# Shaping a nanobody against a Paenibacillus DUF2533 protein

The target is a DUF2533 domain-containing protein from Paenibacillus.

Target sequence: MNVHEAITNHTRKQNAHLERFLELENEREAAIEEAIALCIAGEPFSVDAINAATDRINRHARNGISPTRVHVTPDMVREAARKKLK

Starting nanobody, numbered sequentially along the chain: EVQLVESGGGLVQPGGSLRLSCAASGFIFSISSMSWVRQAPGKGLEWVATISGVRGYTDYVDSVKGRFTISRDNAKKSLYLQMNSLRAEDTAVYYCAKIGWFTDGINSRGQGTLVTVSS

Folding the sequences together gives this model.
Amino acid sequence: MNVHEAITNHTRKQNAHLERFLELENEREAAIEEAIALCIAGEPFSVDAINAATDRINRHARNGISPTRVHVTPDMVREAARKKLK
Amino acid sequence: EVQLVESGGGLVQPGGSLRLSCAASGFIFSISSMSWVRQAPGKGLEWVATISGVRGYTDYVDSVKGRFTISRDNAKKSLYLQMNSLRAEDTAVYYCAKIGWFTDGINSRGQGTLVTVSS
């Protein structure tokens, strides 16, 4: 493997790592939106799907350079929903 | 899949006006905070304006205050930027951006629309 090929492979690997992060982030974002929508509707909601996605993001960050995310509490969901209802 | 499609860019003389549009799909638009960001030739990304999803609160970078107005239509899932009194330094590619929940960062952005302000 020559130097040019090694540099190209490293760049491709980092791009794939970021693409996987974006997939995981979109899963977390969708779970947050669903929880907020349920809360606005007065329906039961859970943060479990949100935080399962958060854990996947944080595990992914151990294997490369990508952002981490904080866990979401039920109170954070309630506050976001409360702001919507005002 | 989050999709954001910007439109409305073009060539305009200084002092002119343009209205940018962004069609959104793949997320709950009505509760999401949305931003316009721009990138001038050879420069980094610059935040321009944000509108909150819940109350519709707006904020702007100082250089556009009084000239630009961000707005949204939740029924049409659309974000807008009305740009008046345009200046040469407003020349940039303008991107529509969805702000991530409980983060300071952009979750997604579109392909951009070019605004050129020139005599």

All structures and outcomes here are computed rather than measured, with the effect of each replacement inferred from a prediction of the complex.

## CDR3, CDR1 and the helix carrying the target's Glu29

What does W101Y, in the binder's CDR3, do to the starting design?

It is predicted to impair binding. The binder's Trp101 makes a backbone hydrogen bond to the target's Glu29 and rests against Glu29, Ile32, Ile36 and Ala80. With tyrosine, the nanobody has no reliable placement on the target. A smaller ring tipped with a hydroxyl may suit this largely hydrophobic patch less well. The starting design is kept.

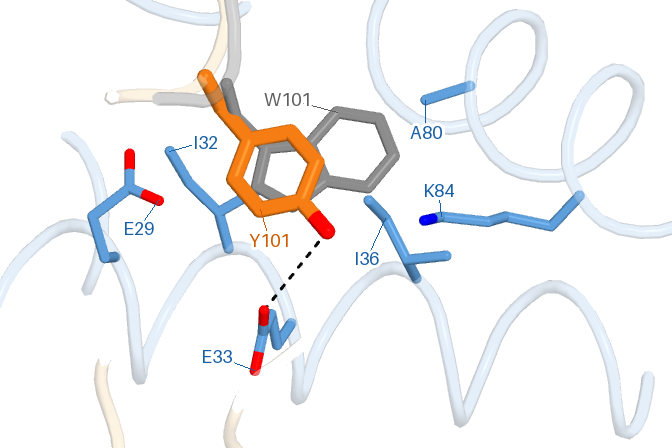
W101Y, with the old side chain in gray, the new one in orange and target residues including Glu29, Ile32, Ile36 and Ala80 in blue. Only one of the repeated predictions is pictured each time, with dashes for its possible hydrogen bonds; the discussion ignores those that don't recur across predictions.

How does G100L, one position earlier in CDR3, fare?

Predicted binding is improved. The binder's Gly100 only grazes the target's Glu29, whereas leucine has a side chain to lay against it, which may account for the gain. Elsewhere, the binder's Arg109 picks up a contact with the target's Leu22, and the binder's Asn107 stops packing against Glu29. This mutant becomes the best design so far.

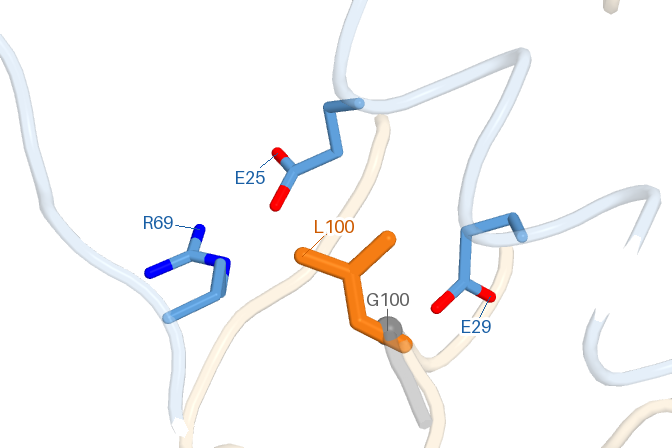
G100L, shown with the target's Glu25, Glu29 and Arg69.

What happens to W101Y when the binder has Leu100 beside it?

The replacement is predicted to be strongly deleterious. Tryptophan's contacts with the target's Glu29, Ile32, Ile36 and Ala80 again give way to a complex too uncertain to interpret. The neighbouring leucine does not make tyrosine acceptable, and the mutant is set aside.

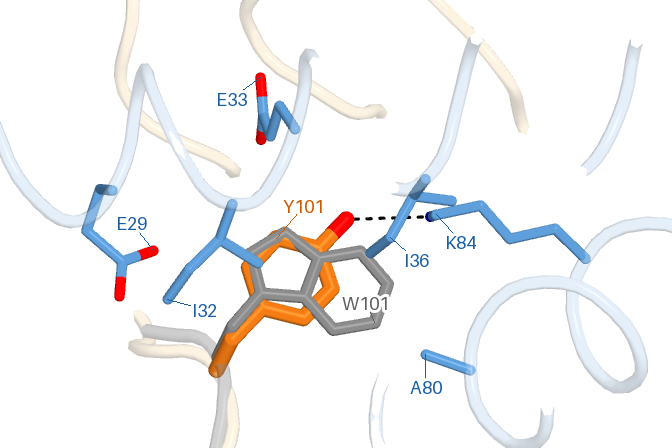
W101Y in the Leu100 design, with the target's Glu29, Ile32, Ile36 and Ala80.

What is the effect of S32G in CDR1?

It comes out far behind in the prediction. The binder's Ser32 makes only glancing contact with the target's Glu33, yet the glycine mutant finds no convincing binding position. So small a contact does not explain the loss, although glycine might make the loop too flexible. Serine stays.

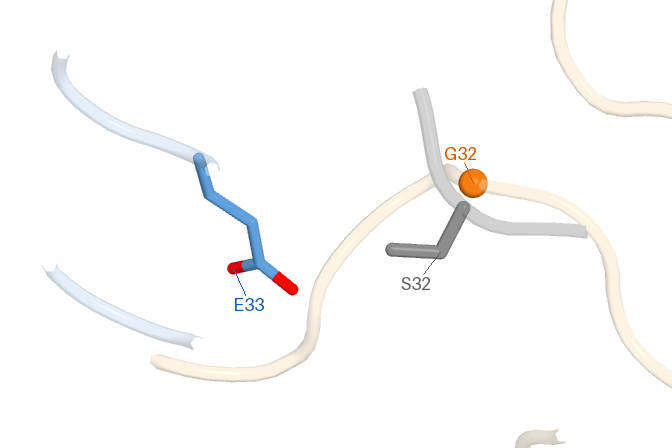
S32G laid onto the earlier design's pose, beside the target's Glu33.

How does W101M, which puts a flexible side chain in CDR3, compare?

It is predicted to be advantageous. The binder's Met101 keeps the backbone hydrogen bond to the target's Glu29 and the packing against Ile32 and Ile36, while its other packing shifts from Glu29 and Ala80 to Glu33 and Lys84. The binder's Ile31 gains a contact with the target's Ala37 and a backbone hydrogen bond to Lys84, and the binder's Arg109 leaves the target's Leu22.

A slender, nonpolar chain may follow this surface more closely than a rigid ring and let CDR1 settle in. The best design so far now carries G100L+W101M.

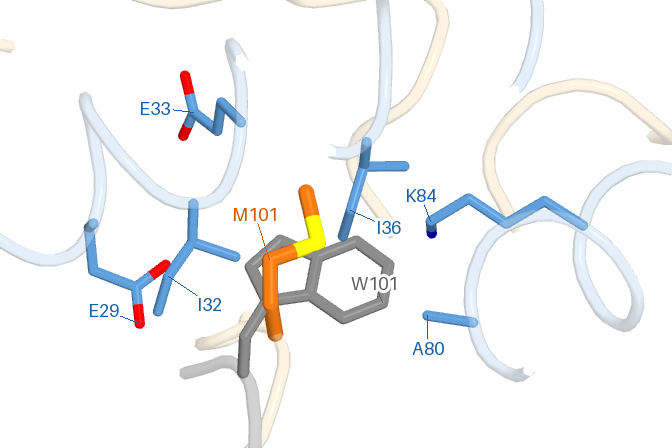
W101M among the target's Glu29, Ile32, Glu33, Ile36, Ala80 and Lys84.

What follows from K98L, at the base of CDR3?

Predicted binding is sharply reduced. The binder's Lys98 forms salt bridges with the target's Glu29 and Glu33, which lie one helical turn apart. Leucine has no charge to offer them, and the mutant cannot be placed with confidence. The lysine probably anchors the loop to this acidic stretch, and it is retained.

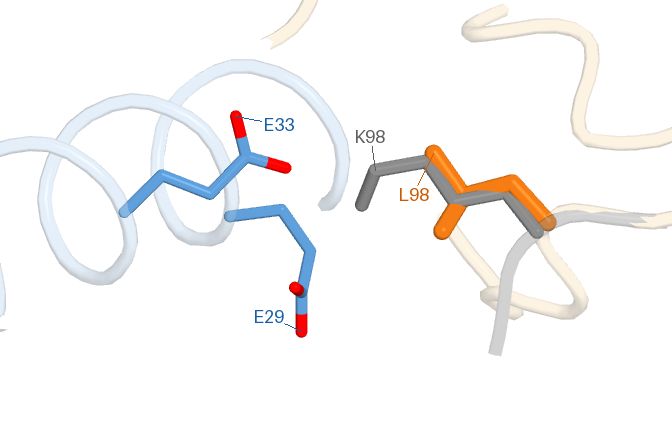
K98L superimposed on the earlier design's pose, with the target's Glu29 and Glu33.

What does L100G do now that the binder has Met101?

The return to glycine is predicted to be beneficial. The binder's Leu100 lies against the target's Glu25 and Glu29, while glycine scarcely reaches Glu29. A hydrogen bond from the binder's Asn107 to the target's Asn26 also disappears, so the contacts do not explain the gain.

Leucine is favored beside Trp101 and glycine beside Met101, which suggests that the two positions shape the loop together. Glycine is carried forward, leaving W101M as the only replacement in the best design so far.

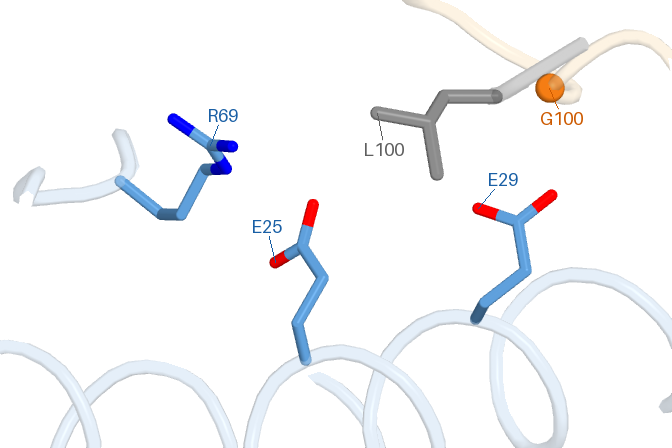
L100G, shown with the target's Glu25, Glu29 and Arg69.

How does M101L, an exchange of similarly sized hydrophobic residues, turn out?

It is predicted to be highly damaging. Leucine makes the same backbone hydrogen bond to the target's Glu29 and touches the same residues as methionine now does: Glu29, Ile32, Glu33 and Ile36. The differences appear in other loops, where the binder's Ile31 loses the target's Ala37 and the binder's Tyr57 loses a hydrogen bond to the backbone of the target's Lys86. A branched chain may seat the whole nanobody differently. Met101 remains.

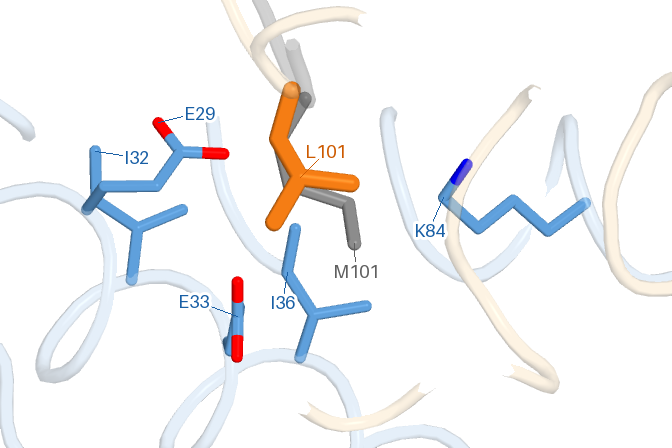
M101L against the target's Glu29, Ile32, Glu33, Ile36 and Lys84.

What about T103S, further along CDR3?

This mutant comes out behind in the prediction. Neither the binder's Thr103 nor the serine keeps a consistent contact with the target, so the interface offers no direct explanation. Threonine's extra methyl group may help hold the loop's shape, and the replacement is not adopted.

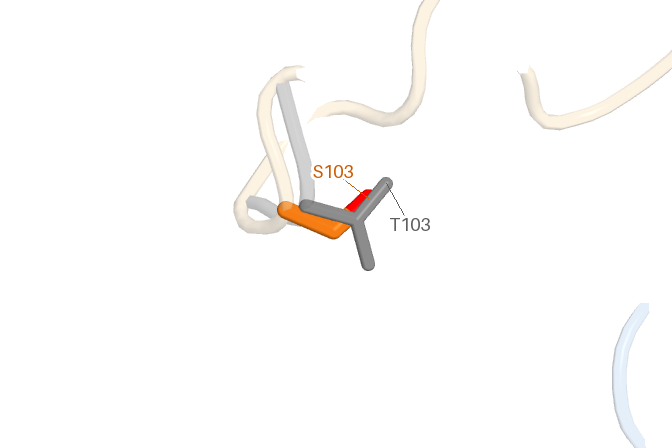
T103S, with no target residue near enough to be drawn.

## CDR2, CDR1 and the target's C-terminal end

What comes of V54Y in CDR2?

Predicted binding is reduced. The binder's Val54 touches only the target's Lys84, while tyrosine reaches Ile40 and Leu85 as well, and the binder's Ile31 gains packing against Lys84. More contacts need not mean a better fit, and the ring may be too bulky for this edge of the site. Valine is kept.

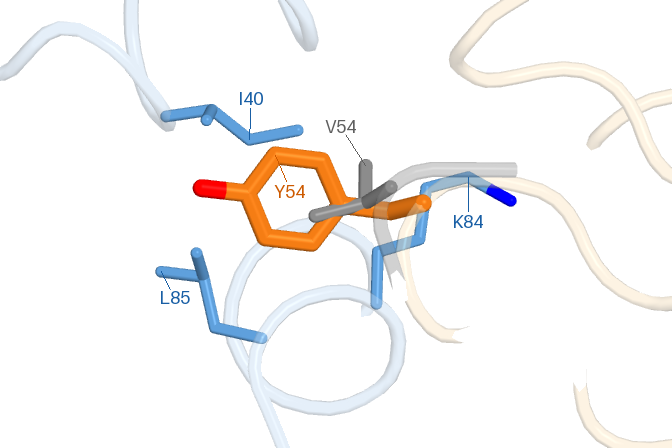
V54Y beside the target's Ile40, Lys84 and Leu85.

How does the design respond to I31L, which moves a side-chain branch in CDR1?

The replacement is predicted to impair binding severely. The binder's Ile31 sits against the target's Glu33, Ile36 and Ala37. Leucine keeps Ala37 and the backbone hydrogen bond to Lys84, but trades Glu33 and Ile36 for packing against Lys84.

The binder's Thr103 gains a contact with the target's Arg69, while in CDR2, Arg55 stops packing against the target's Leu85 and Tyr57 loses its bond to the target's Lys86. Isoleucine, which branches next to the backbone, seems to match the helix better, and it stays.

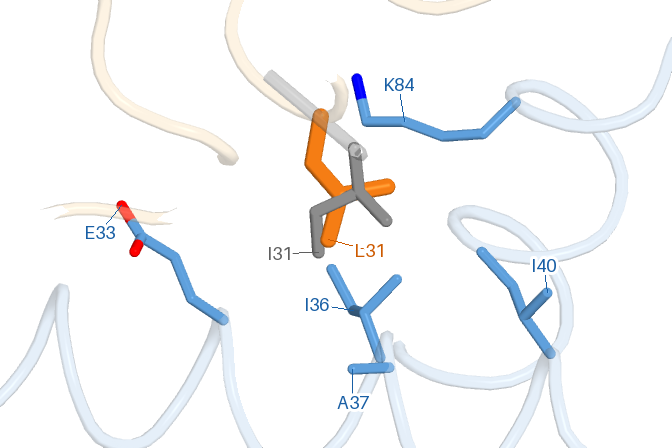
I31L with the target's Glu33, Ile36, Ala37, Ile40 and Lys84.

Where does V54W, with its double ring in CDR2, stand?

It is predicted to be deleterious. Like tyrosine, tryptophan extends valine's contact with the target's Lys84 to Ile40 and Leu85. The binder's Ile31 gains packing against the target's Lys84 but loses Ala37. Both aromatic mutants touch more of the target and still trail valine, suggesting that a compact side chain suits this spot. The best design so far is unchanged.

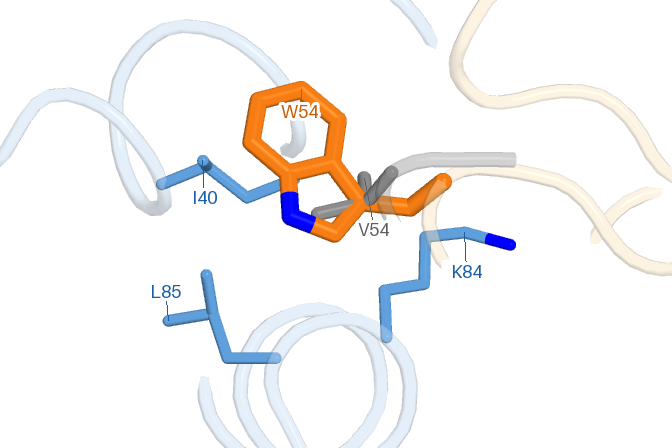
V54W beside the target's Ile40, Lys84 and Leu85.

What does R55Y do at the next CDR2 position?

Predicted binding is greatly reduced. The binder's Arg55 lies along the target's Leu85 and Lys86 and hydrogen bonds to the backbone of both. Tyrosine touches these two and Lys84, but keeps only the bond to Leu85. The binder also loses the Tyr57 bond to the target's Lys86 and the Ile31 contact with the target's Ala37. Arginine, with its positive charge and several hydrogen-bond donors, is probably a better partner for the oxygens at the end of the target chain, and it is retained.

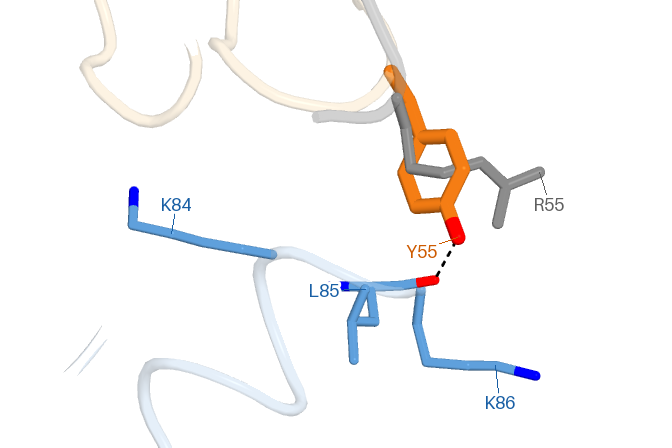
R55Y with the target's Lys84, Leu85 and Lys86.

And R55T, with a short polar side chain in the same place?

This mutant also comes out far behind in the prediction and is dropped. Threonine still touches the target's Leu85 and Lys86, and the binder's Val54 now reaches Leu85 too. However, arginine's hydrogen bonds to the target backbone are gone, along with the one from the binder's Tyr57. Together, the two mutants suggest that packing here cannot substitute for those bonds.

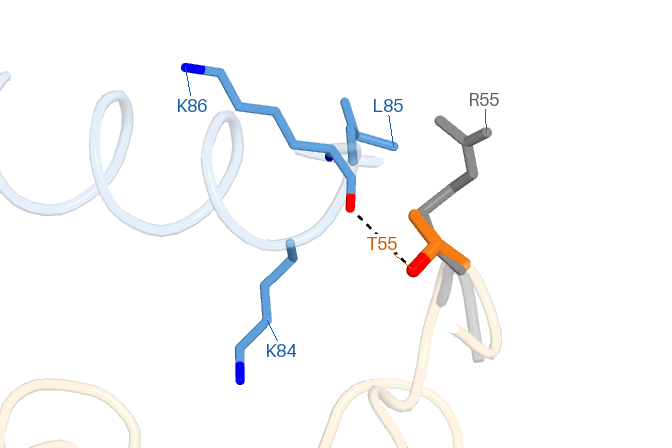
R55T with the target's Lys84, Leu85 and Lys86.

## The target's helical face from Glu29 to Ala37

What is the result of G100H in CDR3?

It is predicted to be very damaging. The binder's Gly100 merely brushes the target's Glu29, and histidine leaves the nanobody without a dependable bound arrangement. Since leucine also trails glycine when Met101 is present, this version of the loop may need glycine's small size or backbone freedom. Gly100 stays.

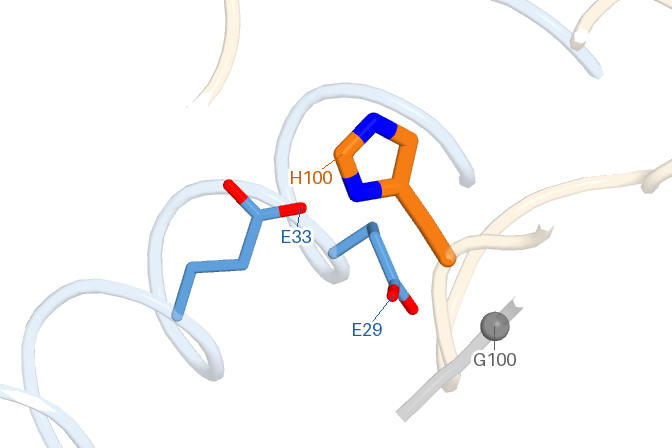
G100H laid onto the earlier design's pose, near the target's Glu29 and Glu33.

How does I31V, which shortens a CDR1 side chain by one carbon, fare?

It is predicted to impair binding markedly. The binder's Ile31 spans the target's Glu33, Ile36 and Ala37 and makes a backbone hydrogen bond to Lys84, whereas the valine mutant gives no trustworthy picture of the complex. Valine branches in the same place but may be too short to fill the space, and it is not carried forward.

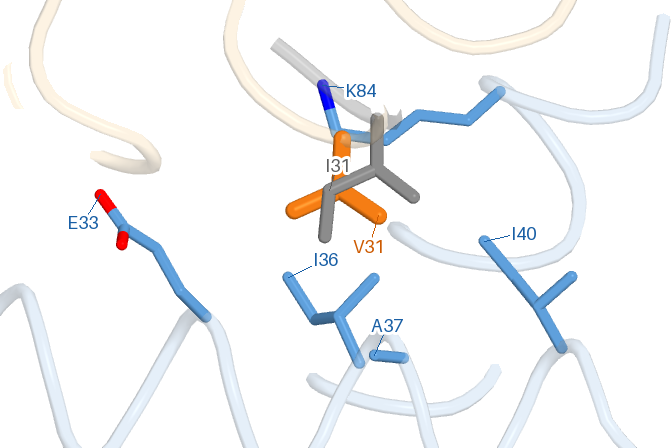
I31V with the target's Glu33, Ile36, Ala37, Ile40 and Lys84.

What if I31Y puts an aromatic ring there instead?

Predicted binding is again much reduced. Isoleucine's fit against the target's Glu33, Ile36 and Ala37 gives way to an uncertain placement, so no contacts can be assigned to tyrosine. With leucine, valine and tyrosine all far behind, the position appears sensitive to both size and shape. The binder keeps Ile31.

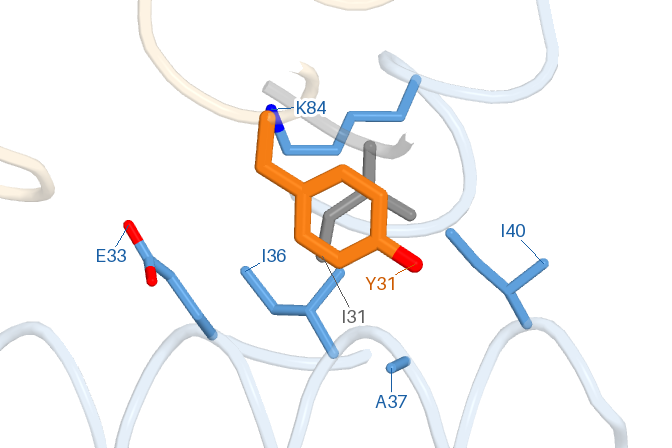
I31Y with the target's Glu33, Ile36, Ala37, Ile40 and Lys84.

What does N107G, toward the end of CDR3, change?

It is predicted to be deleterious. In the best design so far, the binder's Asn107 has only a marginal contact with the target's Glu29, and glycine has no lasting contact at all. That difference explains little, though added flexibility could unsettle CDR3. Asparagine is kept.

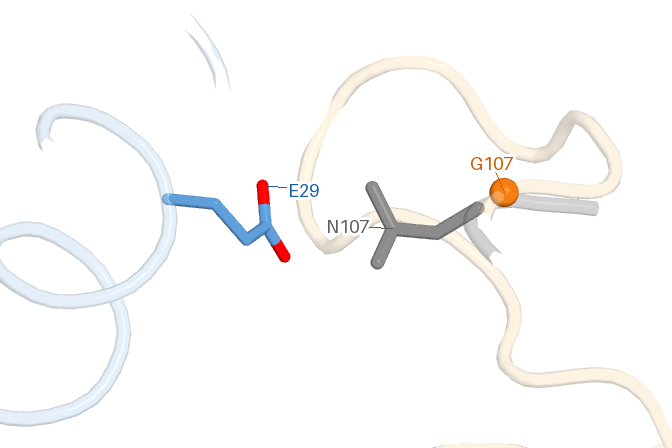
N107G near the target's Glu29.

## The interface as a whole

The best design overall differs from the start by W101M alone. It comes out far ahead of the starting nanobody in the prediction, and its interface is modelled with moderate confidence.

Its sequence: EVQLVESGGGLVQPGGSLRLSCAASGFIFSISSMSWVRQAPGKGLEWVATISGVRGYTDYVDSVKGRFTISRDNAKKSLYLQMNSLRAEDTAVYYCAKIGMFTDGINSRGQGTLVTVSS

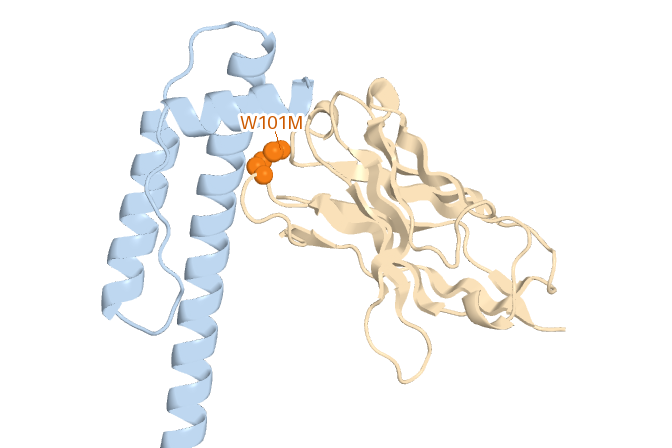
The whole final complex, with the target in pale blue, the binder in pale orange and the side chain introduced by W101M as orange spheres.

What does this target want from a binder?

Along the target's helical face, the predictions favor a positive charge beside closely fitted hydrophobic side chains. The binder's Lys98 pairs with the target's Glu29 and Glu33. Flexible, unbranched Met101 covers the target's Ile32 and Ile36 and is preferred to tryptophan, tyrosine or leucine. In CDR1, isoleucine is the favored shape at position 31, against the target's Glu33, Ile36 and Ala37. The binder's Ile28 also meets Glu33, and its Phe102 lies on the target's Ile32, Val72, Met76 and Ala80, though neither is varied here.

At the target's C-terminal end, the predictions favor a compact valine at binder position 54 and hydrogen-bond donors, Arg55 and Tyr57, that can reach the target backbone.

They disfavor aromatic replacements at binder positions 31, 54 and 55, the loss of Lys98 or Arg55, and leucine or histidine in place of Gly100 once Met101 is present. They also favor keeping the binder's Ser32, Thr103 and Asn107 over the smaller residues tried, even though these positions make little or no contact with the target.